# Design review: an antibody Fv against ribosomal protein uS9

The starting design is an antibody Fv that sits over the N-terminal end of small ribosomal subunit protein uS9, covering the neighbouring strands and reaching a helix.

Target sequence: MEIINAVGRRKTSIARIYLSNGKGDISINKTSLEKYFPSEAIITLVKQPLQQIEAIDQYDIKINVKGGGFKGQAEAVRLGIARALCEVNPSFRPSLKKEGFLTRDSRMVERKKYGHKKARKSFQFSKR

Starting design: VH: QVQLVQSGAEVKKPGSSVKVSCKASGGNFDEDKISWVRQAPGQGLEYLGEVVPGVDMTNYNKKFKGRVTITADKSTSTAYMELSSLRSEDTAVYYCARGKIVDDYNKHDDLYWGQGTMVTVSS VL: DVVMTQSPLSLPVTLGQPASISCRSSQSIVSYSGINKLNWFQQRPGQSPRRLIYKASNRASGVPDRFSGSGSGTDFTLKISRVEAEDVGVYYCMQGLGLSATFGQGTKLEIK

Folding the sequences together gives this model.
């Protein structure tokens, strides 16, 4: 399977992922990732699986997403990307699973971030 | 009634380029993928790459070092494969093949082939 | 790169007898979801290839039930229970794990 197709879901949001070898271009609904989502925090959330396997610039990803709000969509996209990466190379799965990117329960990821941030600084991350 | 018709045989000189067409009829061109495979005389099959026209996404076999360009024209339901900087080793029959984007739960996994296009590279 | 190795490379068979073709991958071709990404293709003389088997054991549409695929991980087999004259040709296995696709070198089936 040379072009990888995967799906991620979160509440009413559905993201369909198409992934190929490339140079790191990411588009959502025919626009760039950076133009589609309103904040850097959400854009970073989407890129987390790629950052985890150190592959930011190795794949081109095209995403069709619908339903829900932009946070639900971003979480659906993140799950879809993580699943696509597991199809690229099954050895990526342990690292992506450990960070919670293969589960719909974002509280594991947020609790981990919150605990780290709280240990180091005042309460900037309490809103997550 | 899915059919794929490829362009005719070509004779090329080393260093030139060739562009093979693959016209699809029947089915829904936008929802499918078109793959390209070649076969040198007396040799086995070799994957070149593919395109998904509905999202305009391509993937290539890295062996060709960027010499292969695959495109699709949705208005004519035609896919193209262009191979540049031709060498004698590129002499082969070039096939296009049409299938669906298949997830692990979909059992509709038919694959339809063009008739092949002979490309001969000689000085 | 995943290397696919077929054996035998030449397979003479008497009409009505079974035939068996082996395909071995240099590494596992099982997806993270447990799917063997192994295909078998048939190429009759002078014709385009056609897919016989996908996901190691699933027959493609229109393929006779005398063709069967088996195996997992790195070792796969295509079997023809009763060879017919129309089965003459070259048989290829192909792996499709991840973003790559590689074919075996082919097995030429002949009627003796």
């Amino acid at each position: 399977m040379e072009i990888i197709n995967a799906v991620g879901r979160r509440k009413t949001s559905i993201a369909r992922i198409y992934l190929s070898n490339g140079k790191g271009d990411i588009s959502i609904n025919k626009t760039s990732l950076e133009k589609y989502f309103p904040s850097e925090a959400i854009i970073t959330l989407v890129k987390q699986p790629l950052q985890q396997i150190e592959a930011i610039d190795q794949y081109d990803i095209k995403i069709n997403v619908k339903g829900g709000g932009f946070k639900g969509q971003a979480e659906a996209v993140r799950l879809g990307i993580a699943r696509a990466l597991c199809e690229v190379n099954p050895s990526f799965r342990p690292s992506l699973k450990k960070e919670g990117f293969l589960t719909r329960d974002s509280r594991m990821v947020e609790r981990k971030k919150y605990g780290h941030k709280k240990a180091r600084k005042s309460f900037q991350f309490s809103k997550r | 009634q899915v059919q794929l018709v490829q362009s005719g045989a070509e004779v090329k000189k080393p260093g030139s380029s060739v562009k093979v067409s693959c016209k699809a009829s029947g089915g829904n061109f936008d929802e499918d993928k078109i793959s390209w495979v070649r076969q040198a005389p007396g040799q086995g099959l070799e994957y070149l790459g593919e395109v998904v026209p509905g999202v305009d996404m391509t993937n290539y076999n890295k062996k060709f070092k960027g010499r292969v360009t695959i495109t699709a024209d949705k208005s004519t339901s035609t896919a193209y494969m262009e191979l540049s900087s031709l060498r004698s080793e590129d002499t082969a029959v070039y096939y296009c093949a049409r299938g669906k984007i298949v997830d692990d739960y979909n059992k509709h996994d038919d694959l339809y082939w063009g008739q092949g296009t002979m490309v001969t590279v000689s000085s | 790169d995943v290397v696919m190795t077929q054996s035998p490379l030449s397979l003479p068979v008497t009409l009505g007898q079974p035939a068996s073709i082996s395909c071995r991958s240099s590494q596992s071709i099982v997806s993270y979801s447990g799917i063997n990404k192994l295909n078998w293709f048939q190429q009759r003389p002078g014709q385009s290839p056609r897919r016989l088997i996908y996901k190691a054991s699933n027959r493609a549409s229109g393929v006779p039930d005398r063709f069967s695929g088996s195996g997992s991980g790195t070792d796969f087999t295509l079997k023809i229970s009763r060879v017919e004259a129309e089965d003459v040709g070259v048989y290829y296995c192909m792996q499709g794990l991840g973003l790559s696709a590689t074919f075996g070198q082919g097995t030429k089936l002949e009627i003796k």

All structures and outcomes here come from prediction rather than measurement. Binder residues are marked HC (heavy chain) or LC (light chain) and numbered sequentially along each chain; unmarked residues belong to the target.

CDR-H2 lies along the strands, with HC M57 against I3, Y18 to S20 and D60 to K62. From CDR-L3, LC L99 nestles among I4, L19, Y59 and V88. LC Y32 rests on the helix around E87, and HC K33 forms a salt bridge with E2. This design is the current lead as the trials begin.

## Trial 1: LC Y to E at position 32

Changing Y to E at LC position 32 weakens the modelled interaction, and the replacement is dropped. The CDR-L1 tyrosine lies against C86, E87, P90 and R93. Glutamate gains a salt bridge with R93, but loses P90 and puts a negative charge beside E87. Repulsion and lost aromatic packing probably outweigh the new pairing.

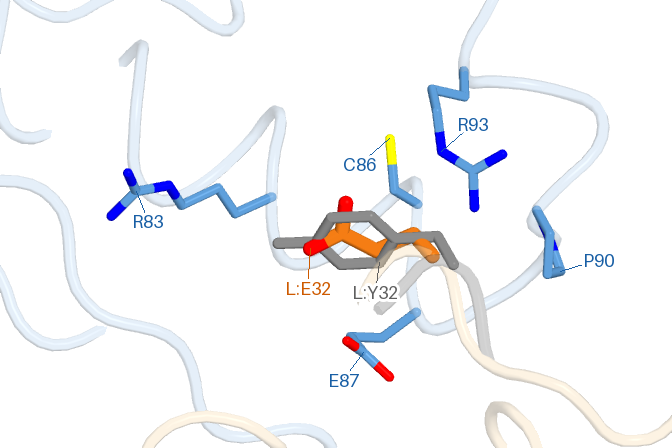
LC Y to E at position 32, with the old side chain gray, the new one orange, and target residues including E87, P90 and R93 blue. In every panel, a dashed line is a polar contact in that particular model; only those that persist from model to model count as bonds in the text.

## Trial 2: HC K to L at position 33, LC S to D at position 31

Together, K to L at HC position 33 and S to D at LC position 31 give a far poorer predicted binder, so neither is kept. Beforehand, HC K33 in CDR-H1 pairs with E2, while LC S31 in CDR-L1 grazes E87 and P90. The variant cannot be placed reliably on the target, leaving no contacts to explain the decline or assign it to either replacement.

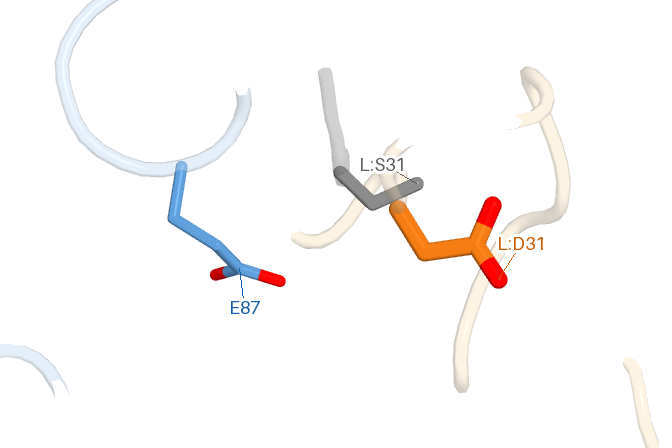
LC S to D at position 31 near E87, with the old binder overlaid on the new pose.

## Trial 3: LC S to T at position 100

With S to T at LC position 100, predicted binding is about the same, and the current lead stays. The CDR-L3 serine only brushes M1 and E2, whereas threonine makes a backbone hydrogen bond to E2. The HC gains packing on M1 as HC K33 loses its salt bridge, suggesting that contacts here can substitute for one another.

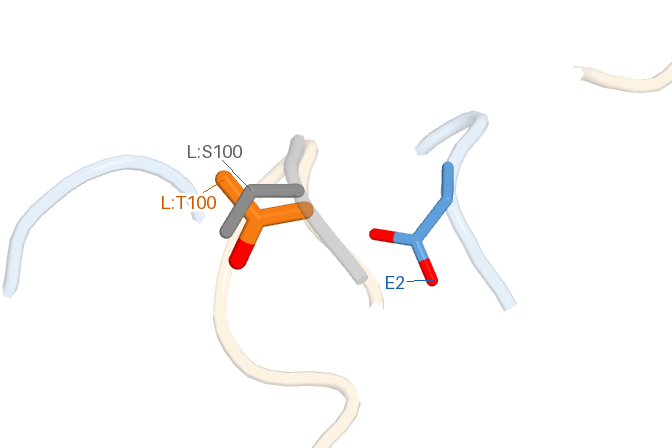
LC S to T at position 100 beside E2.

## Trial 4: HC D to F at position 103

The modelled interaction gets stronger with D to F at HC position 103, and this variant becomes the current lead. The CDR-H3 aspartate has no stable partner, but phenylalanine spreads across N5, A6, V7, R16 and Y18. HC V102 also gains a backbone hydrogen bond to N5, and HC D104 is no longer close to the like-charged E87. The ring probably helps by covering strand surface that a short, charged side chain cannot.

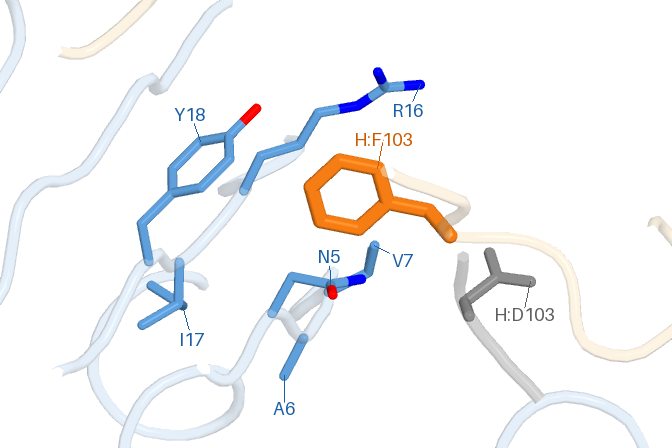
HC D to F at position 103 with N5, V7, R16 and Y18, the old binder overlaid on the new pose.

## Trial 5: LC S to D at position 31

On its own, S to D at LC position 31 leaves the modelled interaction essentially unchanged and is not retained. Where serine skims the helix, aspartate forms a salt bridge with K121 but sits near the acidic E87, effects that may cancel. HC Y105 picks up Q124 and R128, while HC F103 loses A6 and Y18.

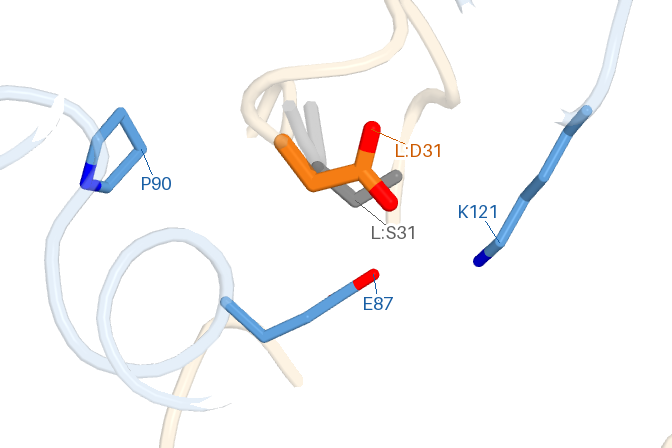
LC S to D at position 31 with E87, P90 and K121.

## Trial 6: HC V to A at position 52

V to A at HC position 52 yields a comparable predicted binder, so valine remains. This CDR-H2 valine touches I3 and Y18, while alanine scarcely reaches I3. Either that packing contributes little, or new contacts from HC K33 and HC E50 to the target's N-terminus compensate.

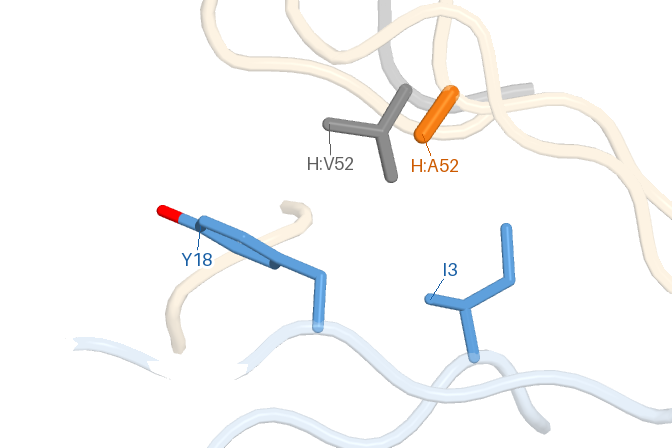
HC V to A at position 52 beside I3 and Y18.

## Trial 7: HC V to T at position 102

Predicted binding holds level with V to T at HC position 102, and the current lead is unchanged. Both residues hydrogen-bond to N5 through the CDR-H3 backbone, which plausibly explains why a polar side chain of similar shape makes little difference.

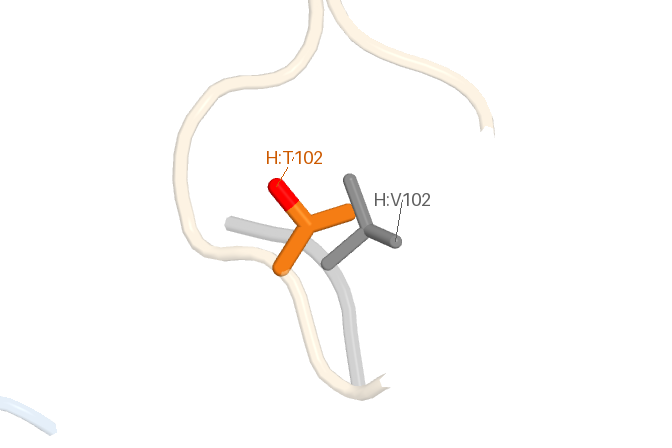
HC V to T at position 102, with no target residue close enough to draw.

## Trial 8: HC Y to E at position 105

Y to E at HC position 105 makes a better predicted binder and is carried forward. The CDR-H3 tyrosine has only a glancing contact with E87, and glutamate has no consistent partner. The contacts do not explain the gain, although a longer-range electrostatic effect is possible.

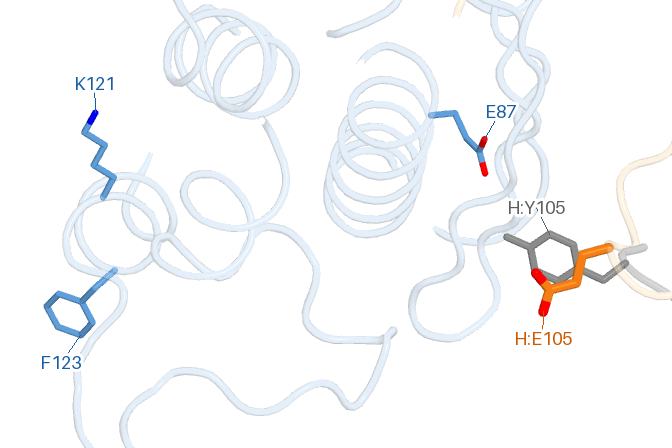
HC Y to E at position 105 with E87, K121 and F123.

## Trial 9: LC G to N at position 96

After G to N at LC position 96, the modelled interaction is slightly stronger, and the replacement joins the current lead. The CDR-L3 glycine lightly touches M1, while asparagine makes no lasting contact in this model. Elsewhere, losses include the HC K33 salt bridge to E2 and the HC F103 contact with V7, so the small gain has no evident structural cause.

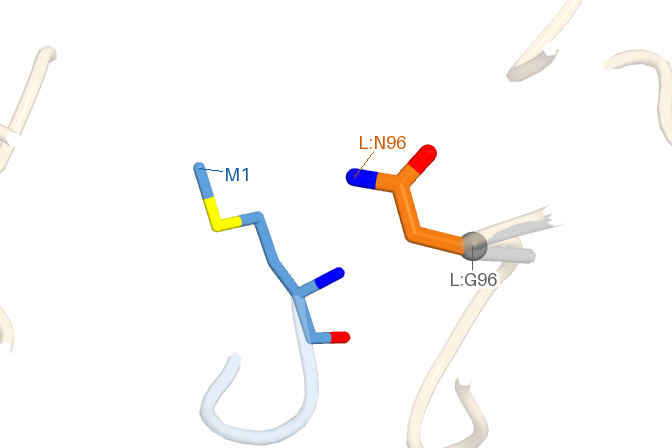
LC G to N at position 96 near M1.

## Trial 10: LC S to R at position 33, LC S to T at position 100

Combining S to R at LC position 33 with S to T at LC position 100 strengthens the modelled interaction, and both are kept. In CDR-L1, arginine forms a salt bridge with E87 where serine had no regular contact. LC position 100 stays at the fringe of M1 and E2, and HC F103 regains V7. Since threonine alone is neutral in trial 3, the new charge pair is the likelier contributor, though arginine is not tested separately.

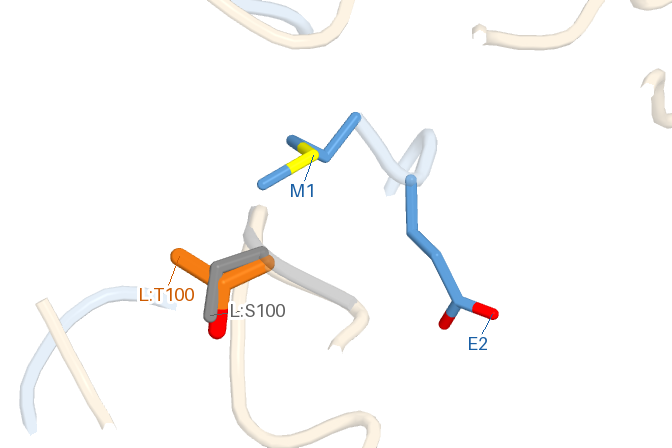
LC S to T at position 100 beside M1 and E2.

## Trial 11: HC V to L at position 55, LC L to W at position 99

A much poorer predicted binder results from V to L at HC position 55 with L to W at LC position 99, and both are discarded. In CDR-H2, leucine preserves valine's contacts with Y18 and K62 and adds packing against K62. Tryptophan occupies much the same site as LC L99, but loses Y59 and the backbone hydrogen bonds to M1 and E2. Its bulk may displace CDR-L3, though the paired trial cannot establish which replacement is responsible.

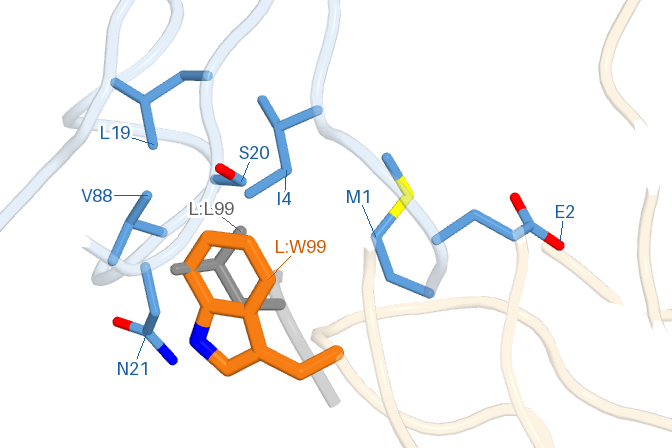
LC L to W at position 99 among M1, E2, I4, L19 and V88.

## Trial 12: HC D to Y at position 56, HC M to S at position 57

D to Y at HC position 56 and M to S at HC position 57 make little difference to predicted binding, and neither is adopted. Tyrosine keeps aspartate's backbone hydrogen bond to K62, while serine gives up nearly all of methionine's broad packing. Contacts regained elsewhere, including HC K33 with E2 and HC N59 with N21, may compensate, or methionine may matter less than its footprint suggests.

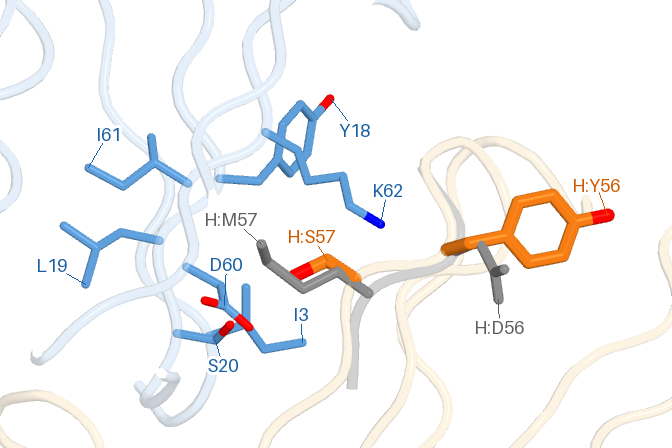
HC D to Y at position 56 and M to S at position 57 with I3, Y18, S20 and K62.

## Trial 13: HC V to A at position 52

Applied to the current lead, V to A at HC position 52 again leaves the modelled interaction about as strong, and is set aside. Alanine loses Y18 and most of the contact with I3, as HC Y47 shifts from M1 to E2. The same result in two backgrounds suggests that valine's packing is dispensable.

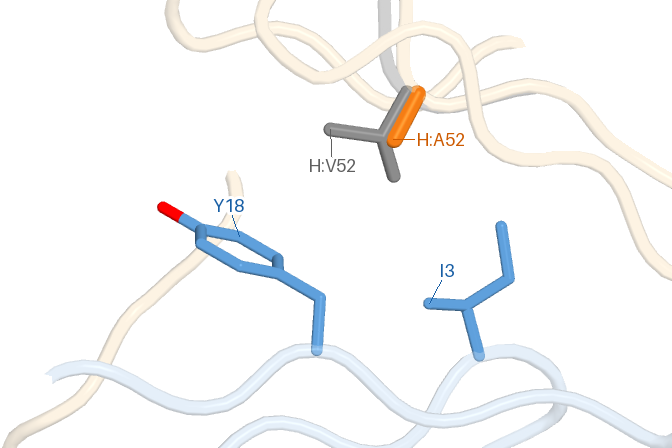
HC V to A at position 52 with I3 and Y18.

## Trial 14: HC K to L at position 33, LC T to S at position 100

Pairing K to L at HC position 33 with T to S at LC position 100 gives a similar predicted binder, so the current lead stands. Lysine now only grazes I3, and leucine settles against M1. Serine, like threonine, makes marginal contact. Leucine is tolerated here, so the decline in trial 2 probably depends on that particular pairing or background.

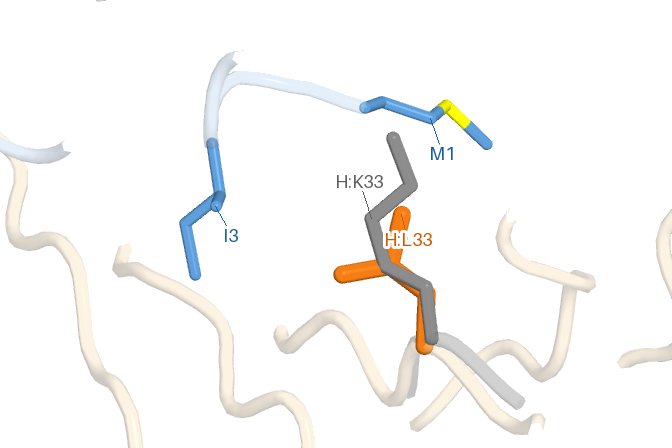
HC K to L at position 33 near M1 and I3.

## Trial 15: LC A to N at position 101

The modelled interaction hardly changes with A to N at LC position 101, and alanine is retained. This CDR-L3 alanine rests against E2, whereas asparagine lies against M1 and forms hydrogen bonds with M1 and E2. HC Y47 loses its own hold on M1, so the new bonds may simply replace existing ones.

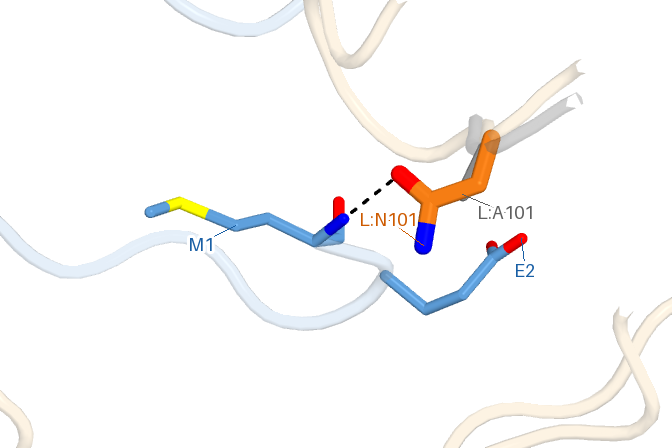
LC A to N at position 101 beside M1 and E2.

## The final design and what the target favors

The best design overall comes from trial 10 and is a far better predicted binder than the start, with a confidently modelled interface. Its HC carries D to F at position 103 and Y to E at position 105. Its LC carries S to R at position 33, G to N at position 96 and S to T at position 100.

Final design: VH: QVQLVQSGAEVKKPGSSVKVSCKASGGNFDEDKISWVRQAPGQGLEYLGEVVPGVDMTNYNKKFKGRVTITADKSTSTAYMELSSLRSEDTAVYYCARGKIVFDENKHDDLYWGQGTMVTVSS VL: DVVMTQSPLSLPVTLGQPASISCRSSQSIVSYRGINKLNWFQQRPGQSPRRLIYKASNRASGVPDRFSGSGSGTDFTLKISRVEAEDVGVYYCMQNLGLTATFGQGTKLEIK

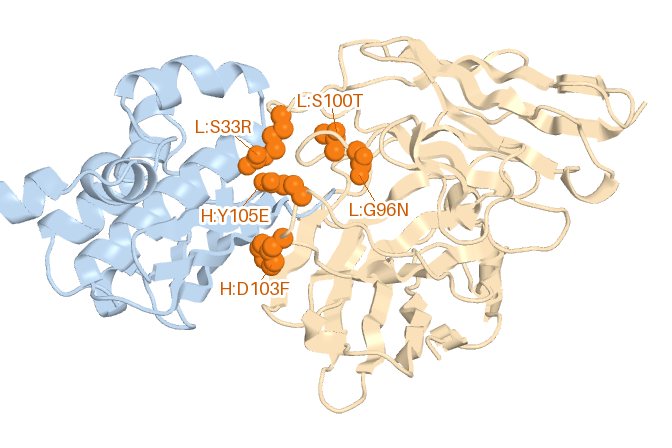
The final complex, with the target pale blue, the binder pale orange, and side chains that differ from the start as orange spheres.

The predictions favor an aromatic ring at HC position 103, covering the strands around V7, R16 and Y18. At the helix, they favor tyrosine at LC position 32 and probably a positive side chain at LC position 33 to pair with E87. Leucine at LC position 99 appears well suited to the hydrophobic site formed by I4, L19, Y59 and V88, while the CDR-H2 backbone holds S20 and K62.

Glutamate at HC position 105 and, slightly, asparagine at LC position 96 are also preferred. The reasons are unclear, although LC N96 does hydrogen-bond to E2 in the final model. HC positions 52, 56, 57 and 102 tolerate the replacements tried, and rearranging contacts around M1 and E2 generally brings little predicted benefit.

The predictions argue against trading the ring at LC position 32 for an acid beside E87, and against enlarging LC position 99 and HC position 55 together. They also disfavor combining HC L33 with LC D31, at least in the starting background.